# Mutating a minibinder against a Rieske domain-containing protein

The target is a Rieske domain-containing protein from Bergeyella cardium: MSCFPKQYINFNLDLNFPSYNSLQHAGNWLYIDIDGSGTKGVIIYNKGTEFKIYDRNAPHLCPDENTTLEVIRDSSGFNKIHCKKDNSEWLLETGEPLKNTQVPPKTYRYTFENNILTVYN

The starting binder is: NNEKEEKKSSKLAGLIKTLEELVNRAVKKHKDESKRRRLRRKLERLKEAFKEGDYEAARDAFLMVLVFLQDKIGVSASVIRVFKRALTEILSQ

Computed backbone of the complex, before any changes:
Amino acid sequence: MSCFPKQYINFNLDLNFPSYNSLQHAGNWLYIDIDGSGTKGVIIYNKGTEFKIYDRNAPHLCPDENTTLEVIRDSSGFNKIHCKKDNSEWLLETGEPLKNTQVPPKTYRYTFENNILTVYN
Amino acid sequence: NNEKEEKKSSKLAGLIKTLEELVNRAVKKHKDESKRRRLRRKLERLKEAFKEGDYEAARDAFLMVLVFLQDKIGVSASVIRVFKRALTEILSQ
């Protein structure tokens, strides 16, 4: 917690753009690493009823090259968030910790209007 | 057919493993030994039903684990719905 980096989060995505178009559909996710998306970028997941926007810095570890959170798909078809450093895992859909951590990923607020997703902290 | 059944079995095995991970994490947080023991016993019944190839018993046992996680351990409804949806999708194949 004390070494979690200070993040400045403030960016917009126009979901009509081909690069972001898939985020319009429930079940889809993307990595977003642009100006205003923090030191390691974010994961954006369309849950259908809402978006989930997770910081890619592991919430329980000091940052290094192996602590960038990634999305993986397991053999049963589950999407999970995974950290290489300690094999910690979370459910992508909810952020619920599954193993090697009790701390969910950091999340960010957003507005969604006229197909423009605005993410901020 | 056989290929379809093998894929269903493989997916269900993976789902049960993910459920076990949640169970293990949840019991670490819970101090009530009786609840921890009851939950682990329910998980073992699920694993036995699956090993025997009894998918109806495995489904029922899986749901009993979810009910216990929600009602006795306090796992959120949104997490429970994720697992229920995954179970239903796998077994409907």

All structures and verdicts on binding here are computed predictions, not measurements.

1. What do V82K and F83W do to the starting binder, our first reference? They are predicted to weaken binding greatly. In the reference, both positions in helix 4 touch the target's F78, and V82 also meets its E93. The variant cannot be placed reliably. A new charge or a larger ring may fit poorly around F78, but their effects cannot be separated.

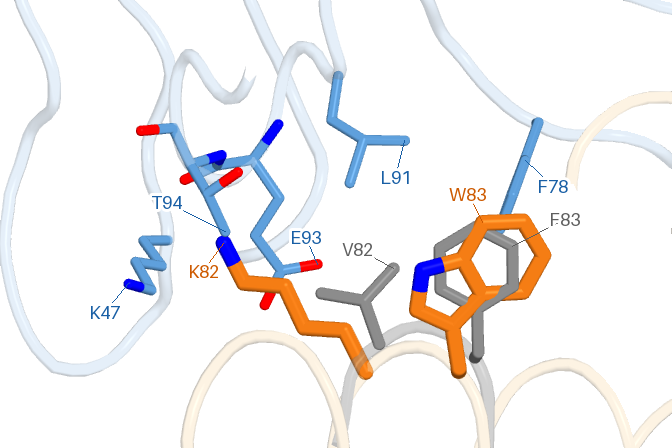
V82K and F83W laid onto the earlier pose near target F78, L91 and E93, with old side chains gray, new ones orange and target residues blue. Here and below, any dashes link polar atoms that lie close in one sampled model; the text goes by what most predictions agree on, which may be fewer bonds.

2. How does the binder fare with K29R and V79A? It ranks lower, and its pose is uncertain. K29 in helix 1 normally touches the target's Q102, while V79 in helix 4 rests against the target's T94 and E96. Alanine may leave that space underfilled, though the arginine could also be responsible.

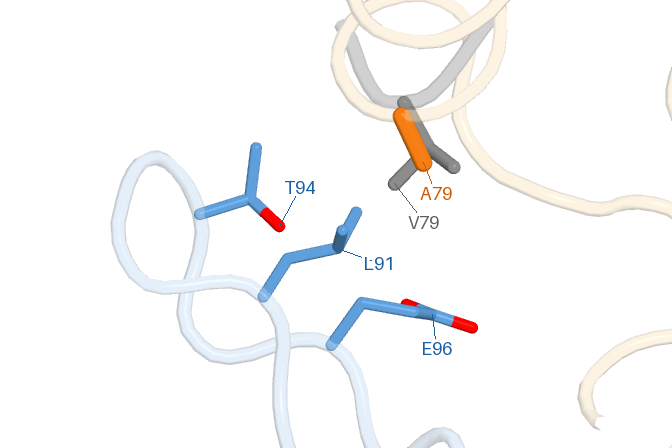
V79A beside target L91, T94 and E96.

3. What about L15T together with V79Y? By the model, this variant is much less likely to bind, and no dependable pose emerges. Threonine offers less nonpolar surface than L15, which lies against the target's F78 from helix 1. Tyrosine needs far more room than valine beside the target's T94 and E96. Either could be costly.

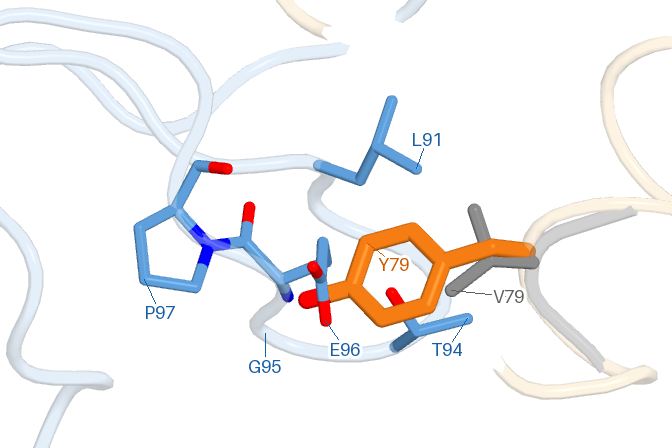
V79Y laid onto the earlier pose, near target L91, T94 and E96.

4. What happens when helix 1 takes two tyrosines, K11Y and K29Y? Binding is predicted to be worse. Y11 keeps the lysine's contact with the target's S76 and adds S75, and Y29 still touches the target's Q102. These contacts do not explain the decline, although the binder does give up two positive charges.

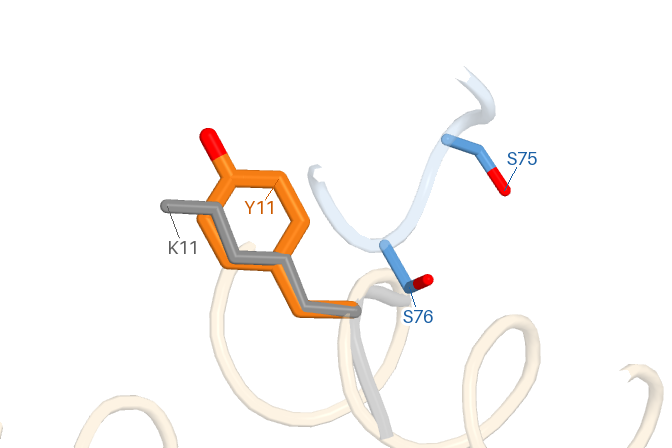
K11Y next to target S75 and S76.

5. Do K31D, in a loop, and F62W, in helix 3, make a difference? Yes, they are predicted to improve binding. Neither position has a lasting target contact before or after. Elsewhere, the binder's V82 gains contact with the target's L91, and its T18 loses the target's L98. The benefit may come indirectly, through how the helices settle. Both mutations enter the reference.

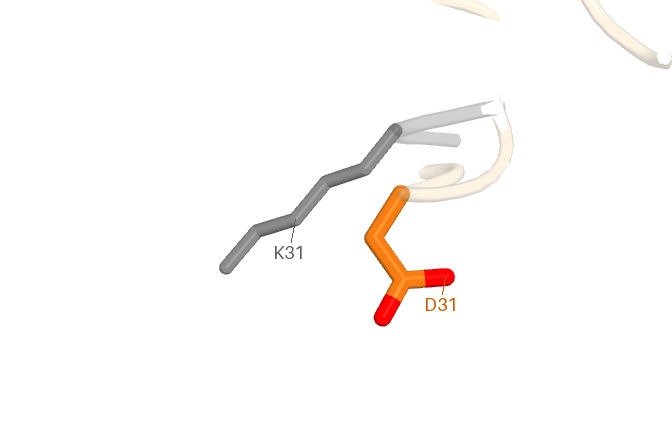
K31D, with no target residue near enough to draw.

6. What is the effect of R25Y? The variant ranks far lower. From helix 1, R25 forms a salt bridge with the target's E96, hydrogen-bonds to Q102 and the backbone of P97, and lies along P97, L98 and Q102. With tyrosine, the model finds no convincing pose. A broad, rigid ring may be unable to follow this loop as arginine does.

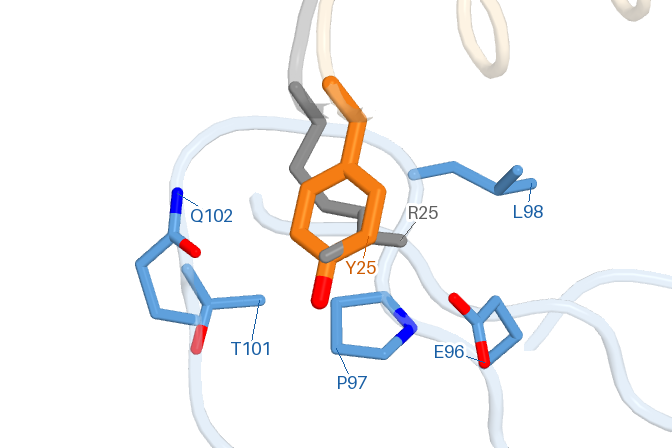
R25Y by target E96, P97, L98 and Q102.

7. How do the neighbors E21Y and L22Y perform in helix 1? They are predicted to impair binding. Y21 touches the target's K99, giving up the glutamate's salt bridge with K80 and escaping its repulsion from E89. Y22 keeps the contact with the target's L98 and adds packing and a hydrogen bond with E96. Meanwhile, the binder's T18 loses its hydrogen bond to the target's D74. Fitting both rings may cost more than their contacts return.

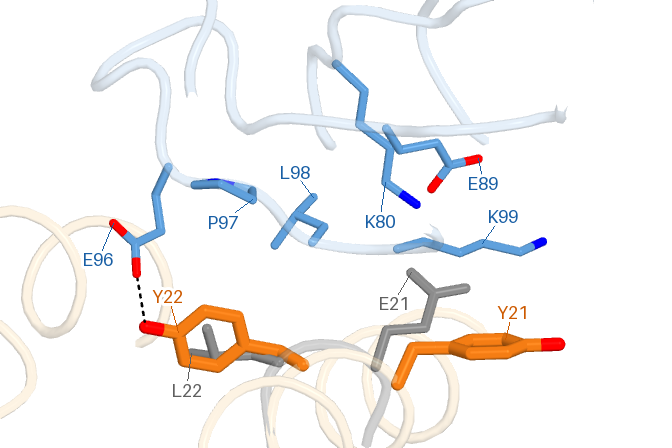
E21Y and L22Y among target K80, E89, E96, L98 and K99.

8. And what of L22M alone? Predicted binding is much weaker, with no trustworthy pose. L22 sits against the target's L98. Methionine is also nonpolar, but it is unbranched and more flexible, so it may hold this contact less firmly than leucine or a ring does.

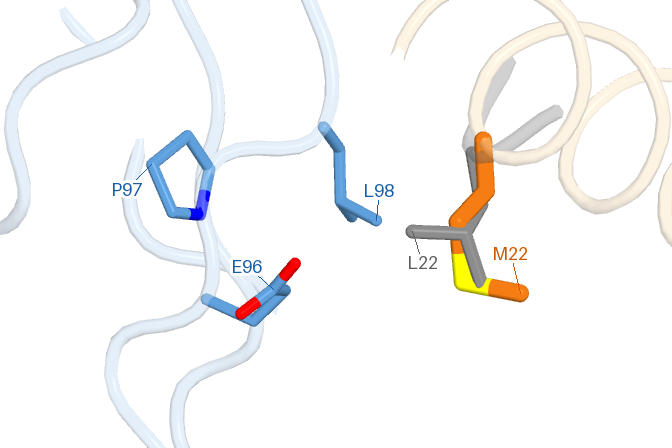
L22M near target E96, P97 and L98.

9. What does R25I do? It leaves the ranking about the same. Isoleucine keeps only the contact with the target's L98, losing the salt bridge to E96 and the interactions with P97 and Q102. Arginine's polar bonds therefore seem dispensable, and tyrosine's poor showing may reflect its shape. The reference keeps R25.

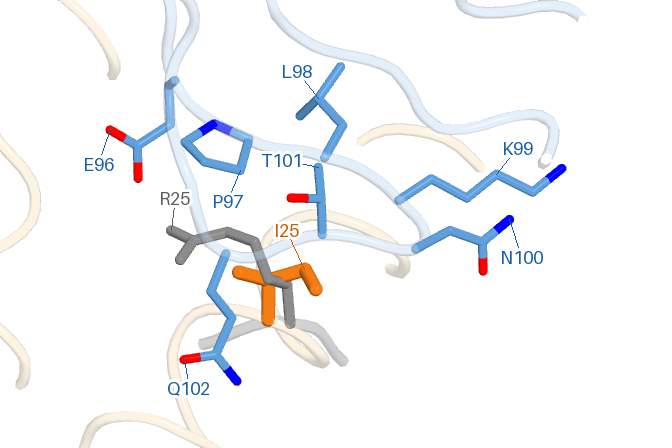
R25I beside the target loop from E96 to Q102.

10. What follows from G14V and E56S? The variant is predicted to bind far worse, and its placement is unresolved. G14 in helix 1 just grazes the target's S76, while E56 in helix 3 has no regular target partner. Valine might crowd the target's loop, or serine might unsettle the binder's helix.

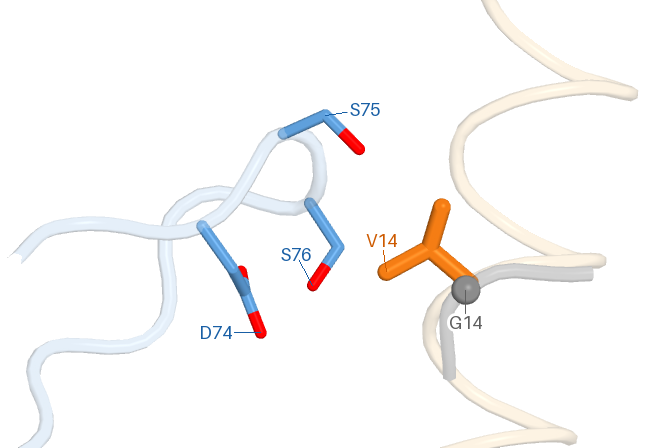
G14V facing target D74, S75 and S76.

11. How does T18L compare with the reference? It ranks far lower and has no reliable pose. T18 in helix 1 hydrogen-bonds to the target's D74 and K80 and nestles against F78 and K80. Leucine is larger and has no hydroxyl, so it probably suits this tight, partly charged site poorly.

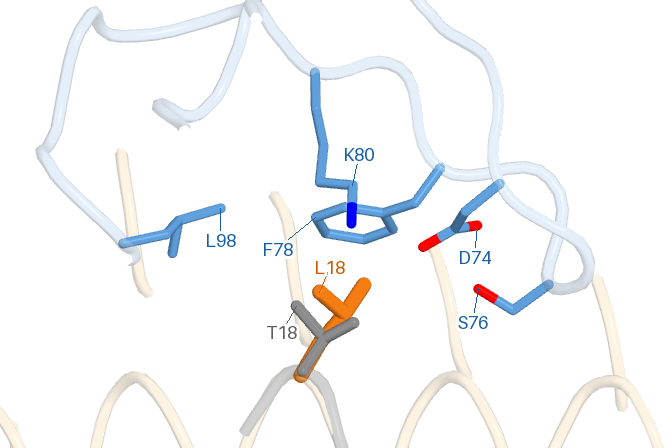
T18L among target D74, F78, K80 and L98.

12. What comes of V79T? It is predicted to strengthen binding greatly. Valine only touches the target's T94 and E96, whereas threonine hydrogen-bonds to both and rests against L91 and E96. The binder's L22 also gains contact with the target's E96, while its K11 loses side-by-side contact with the target's S76. Threonine keeps valine's size and branching, unlike alanine or tyrosine, and its hydroxyl likely satisfies the polar groups here. This variant becomes the reference.

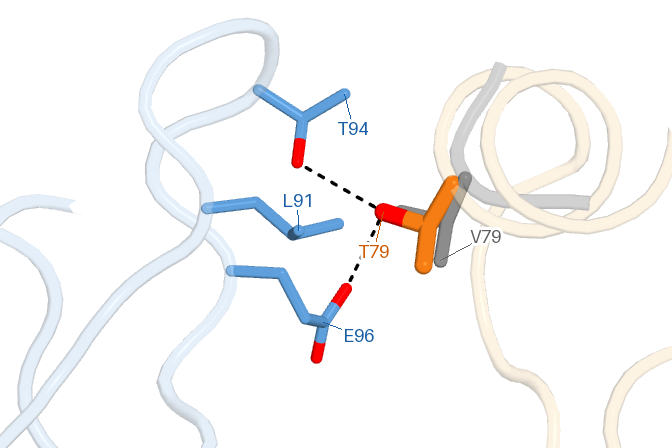
V79T with target L91, T94 and E96.

13. What does the extra carbon of V82L bring? The model finds the variant less likely to bind. Leucine meets the same target residues as valine: F78, L91 and E93. Over in helix 1, T18 regains the target's L98 but loses its hydrogen bond to D74, and the backbone hydrogen bonds linking K11 and L15 to the target's S76 disappear. The longer side chain may nudge the binder out of position.

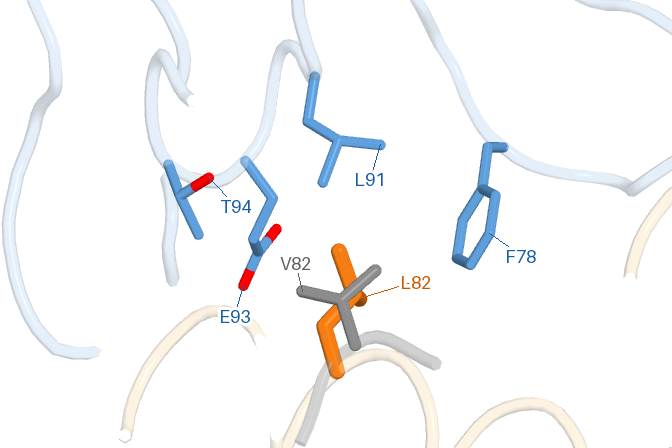
V82L against target F78, L91 and E93.

14. What happens with T18R and S76G, the latter in one of the binder's own loops? Predicted binding is about unchanged, but the binder adopts another pose. T18's contacts with the target's D74, F78 and K80 vanish, as does the binder serine's faint touch on the target's E96. Neither new residue holds a contact, so the tie does not show that arginine fits the original site. The reference stays.

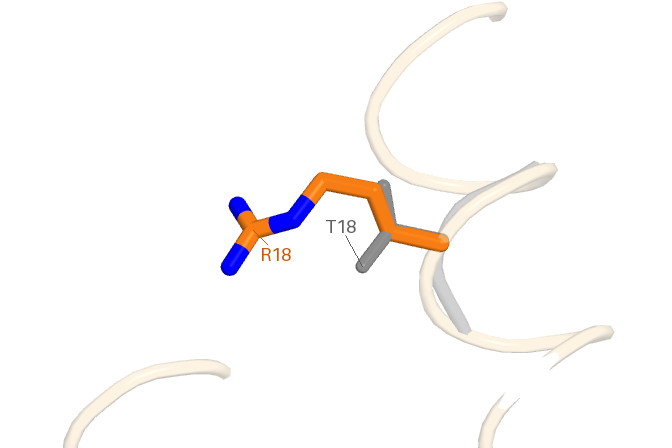
T18R, with the old binder laid onto the new pose and no target residue near enough to draw.

15. How does R25I fare when joined by A86V? The pair is predicted to bind better. I25 gives up arginine's salt bridge and hydrogen bonds but lies along the target's P97, L98, K99 and Q102. V86 in helix 4 meets the target's F78, as alanine does, with more nonpolar surface. The binder's K11 again rests on the target's S76, while T18 loses its bond to D74 and E21 its salt bridges to the target's K80 and K99. The earlier tie for R25I hints that A86V helps, but the reference has since changed, so credit is uncertain. Both are carried forward.

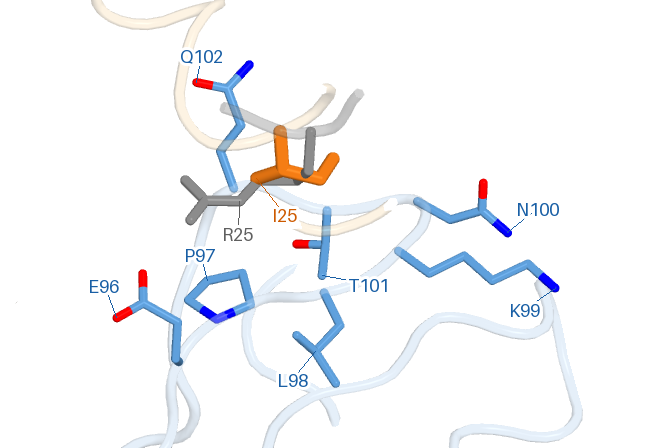
R25I along target P97, L98, K99 and Q102.

16. What about G14V paired with S78D? This variant ranks lower. V14 presses against the target's D74 and S76, and the backbone hydrogen bonds linking the binder's K11 and L15 to that serine are lost. In helix 4, D78 forms a salt bridge with the target's K47, where serine only brushes K47 and T94. Valine may be pushing the target's loop away from helix 1.

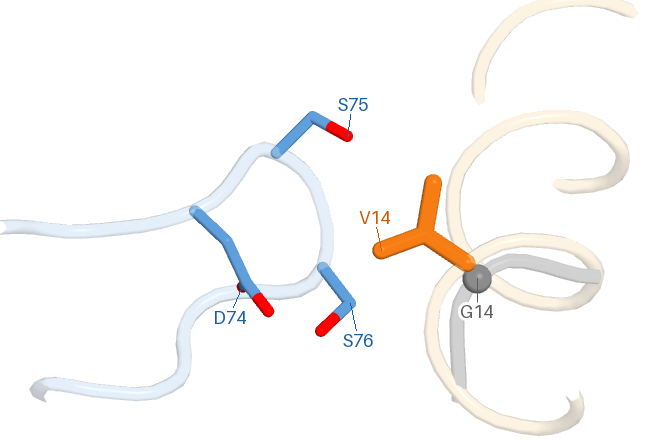
G14V beside target D74, S75 and S76.

17. Do L22F and V86I shift the prediction? Hardly: the variant ranks about level, and neither mutation is kept. F22 touches the target's E96 and L98 just as leucine does, and I86 adds the target's G77 to F78. The binder's E21 picks up the target's K99, but I25 loses P97 and L98. The gains and losses may cancel.

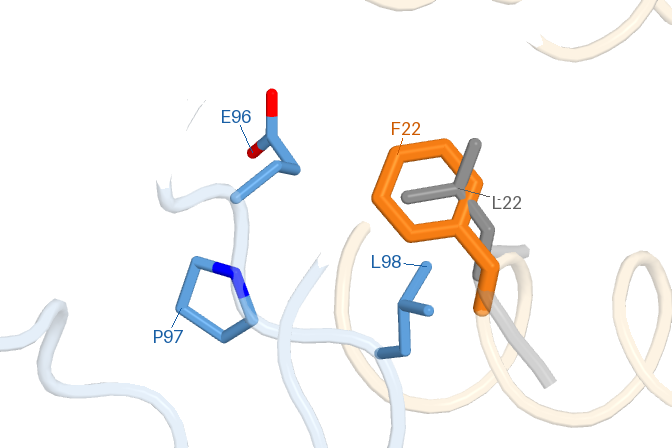
L22F near target E96, P97 and L98.

18. What does S78D do by itself? Binding is predicted to stay much the same, so it is not adopted. The salt bridge with the target's K47 forms again, but the aspartate also comes close to the target's E50, whose like charge may offset it. This points to G14V as the cause of the decline in variant 16.

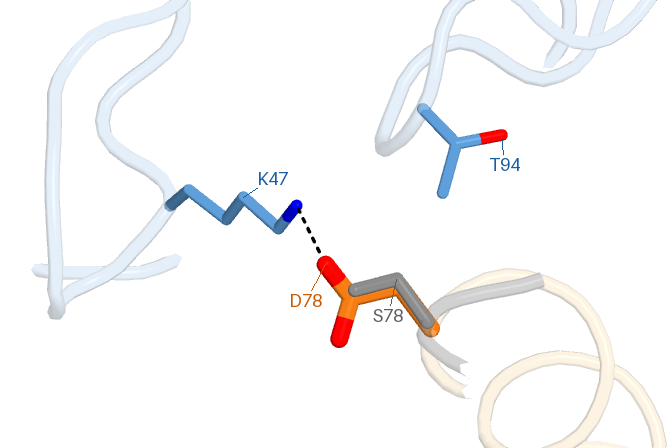
S78D with target K47 and T94.

19. How do G14Y and F83D turn out? They are predicted to impair binding severely, and the binder moves to another pose. G14's light touch on the target's S76 and F83's contact with its F78 are gone, and neither replacement finds a stable partner. A ring may not fit at position 14, and a charge is a poor match for F78, but neither is tested alone.

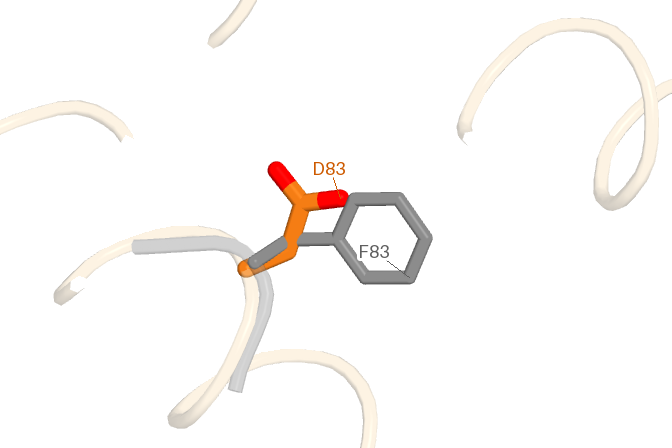
F83D, with the old binder laid onto the new pose and no target residue near enough to draw.

The best design overall is variant 15, which carries R25I, K31D, F62W, V79T and A86V. It ranks far above the start and has a confidently predicted interface.

Its sequence is: NNEKEEKKSSKLAGLIKTLEELVNIAVKKHDDESKRRRLRRKLERLKEAFKEGDYEAARDAWLMVLVFLQDKIGVSASTIRVFKRVLTEILSQ

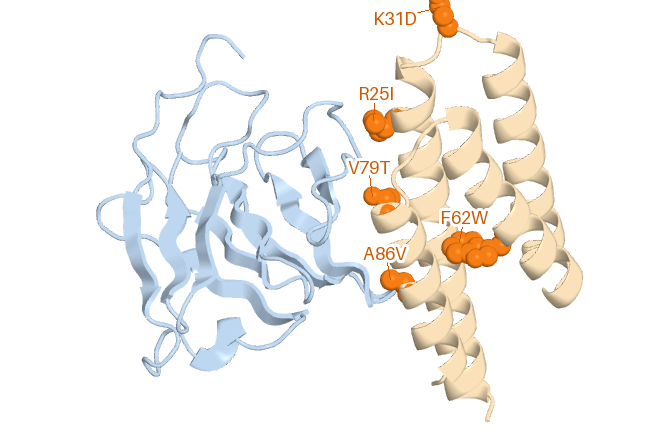
The final complex, with the target pale blue, the binder pale orange and side chains that differ from the start as orange spheres.

What does this target want from a binder? The predictions favor a close-fitting, mostly nonpolar surface around the target's F78, supplied by L15 and T18 in helix 1 and V82, F83 and V86 in helix 4. Beside it, they favor a small, branched hydrogen-bonding residue at position 79. Threonine there engages the target's T94 and E96 and gives the clearest gain from a single mutation. The binder's R85 adds a salt bridge to the target's E93, though its importance is untested.

Along the target's loop around L98, leucine suits binder position 22, and phenylalanine appears tolerable. Position 25 accepts either isoleucine or arginine. At the target's S76, the predictions favor glycine at binder position 14, which seems to leave room for the backbone hydrogen bonds involving K11 and L15. D31 and W62 help as a pair without steady target contact.

The predictions argue against V14, L18, M22, Y25 and L82, and, less certainly because they come in pairs, against A79, Y79, K82, W83 and D83. Extra contacts or a new salt bridge do not by themselves improve predicted binding, so size and fit appear to be the better guides on this surface.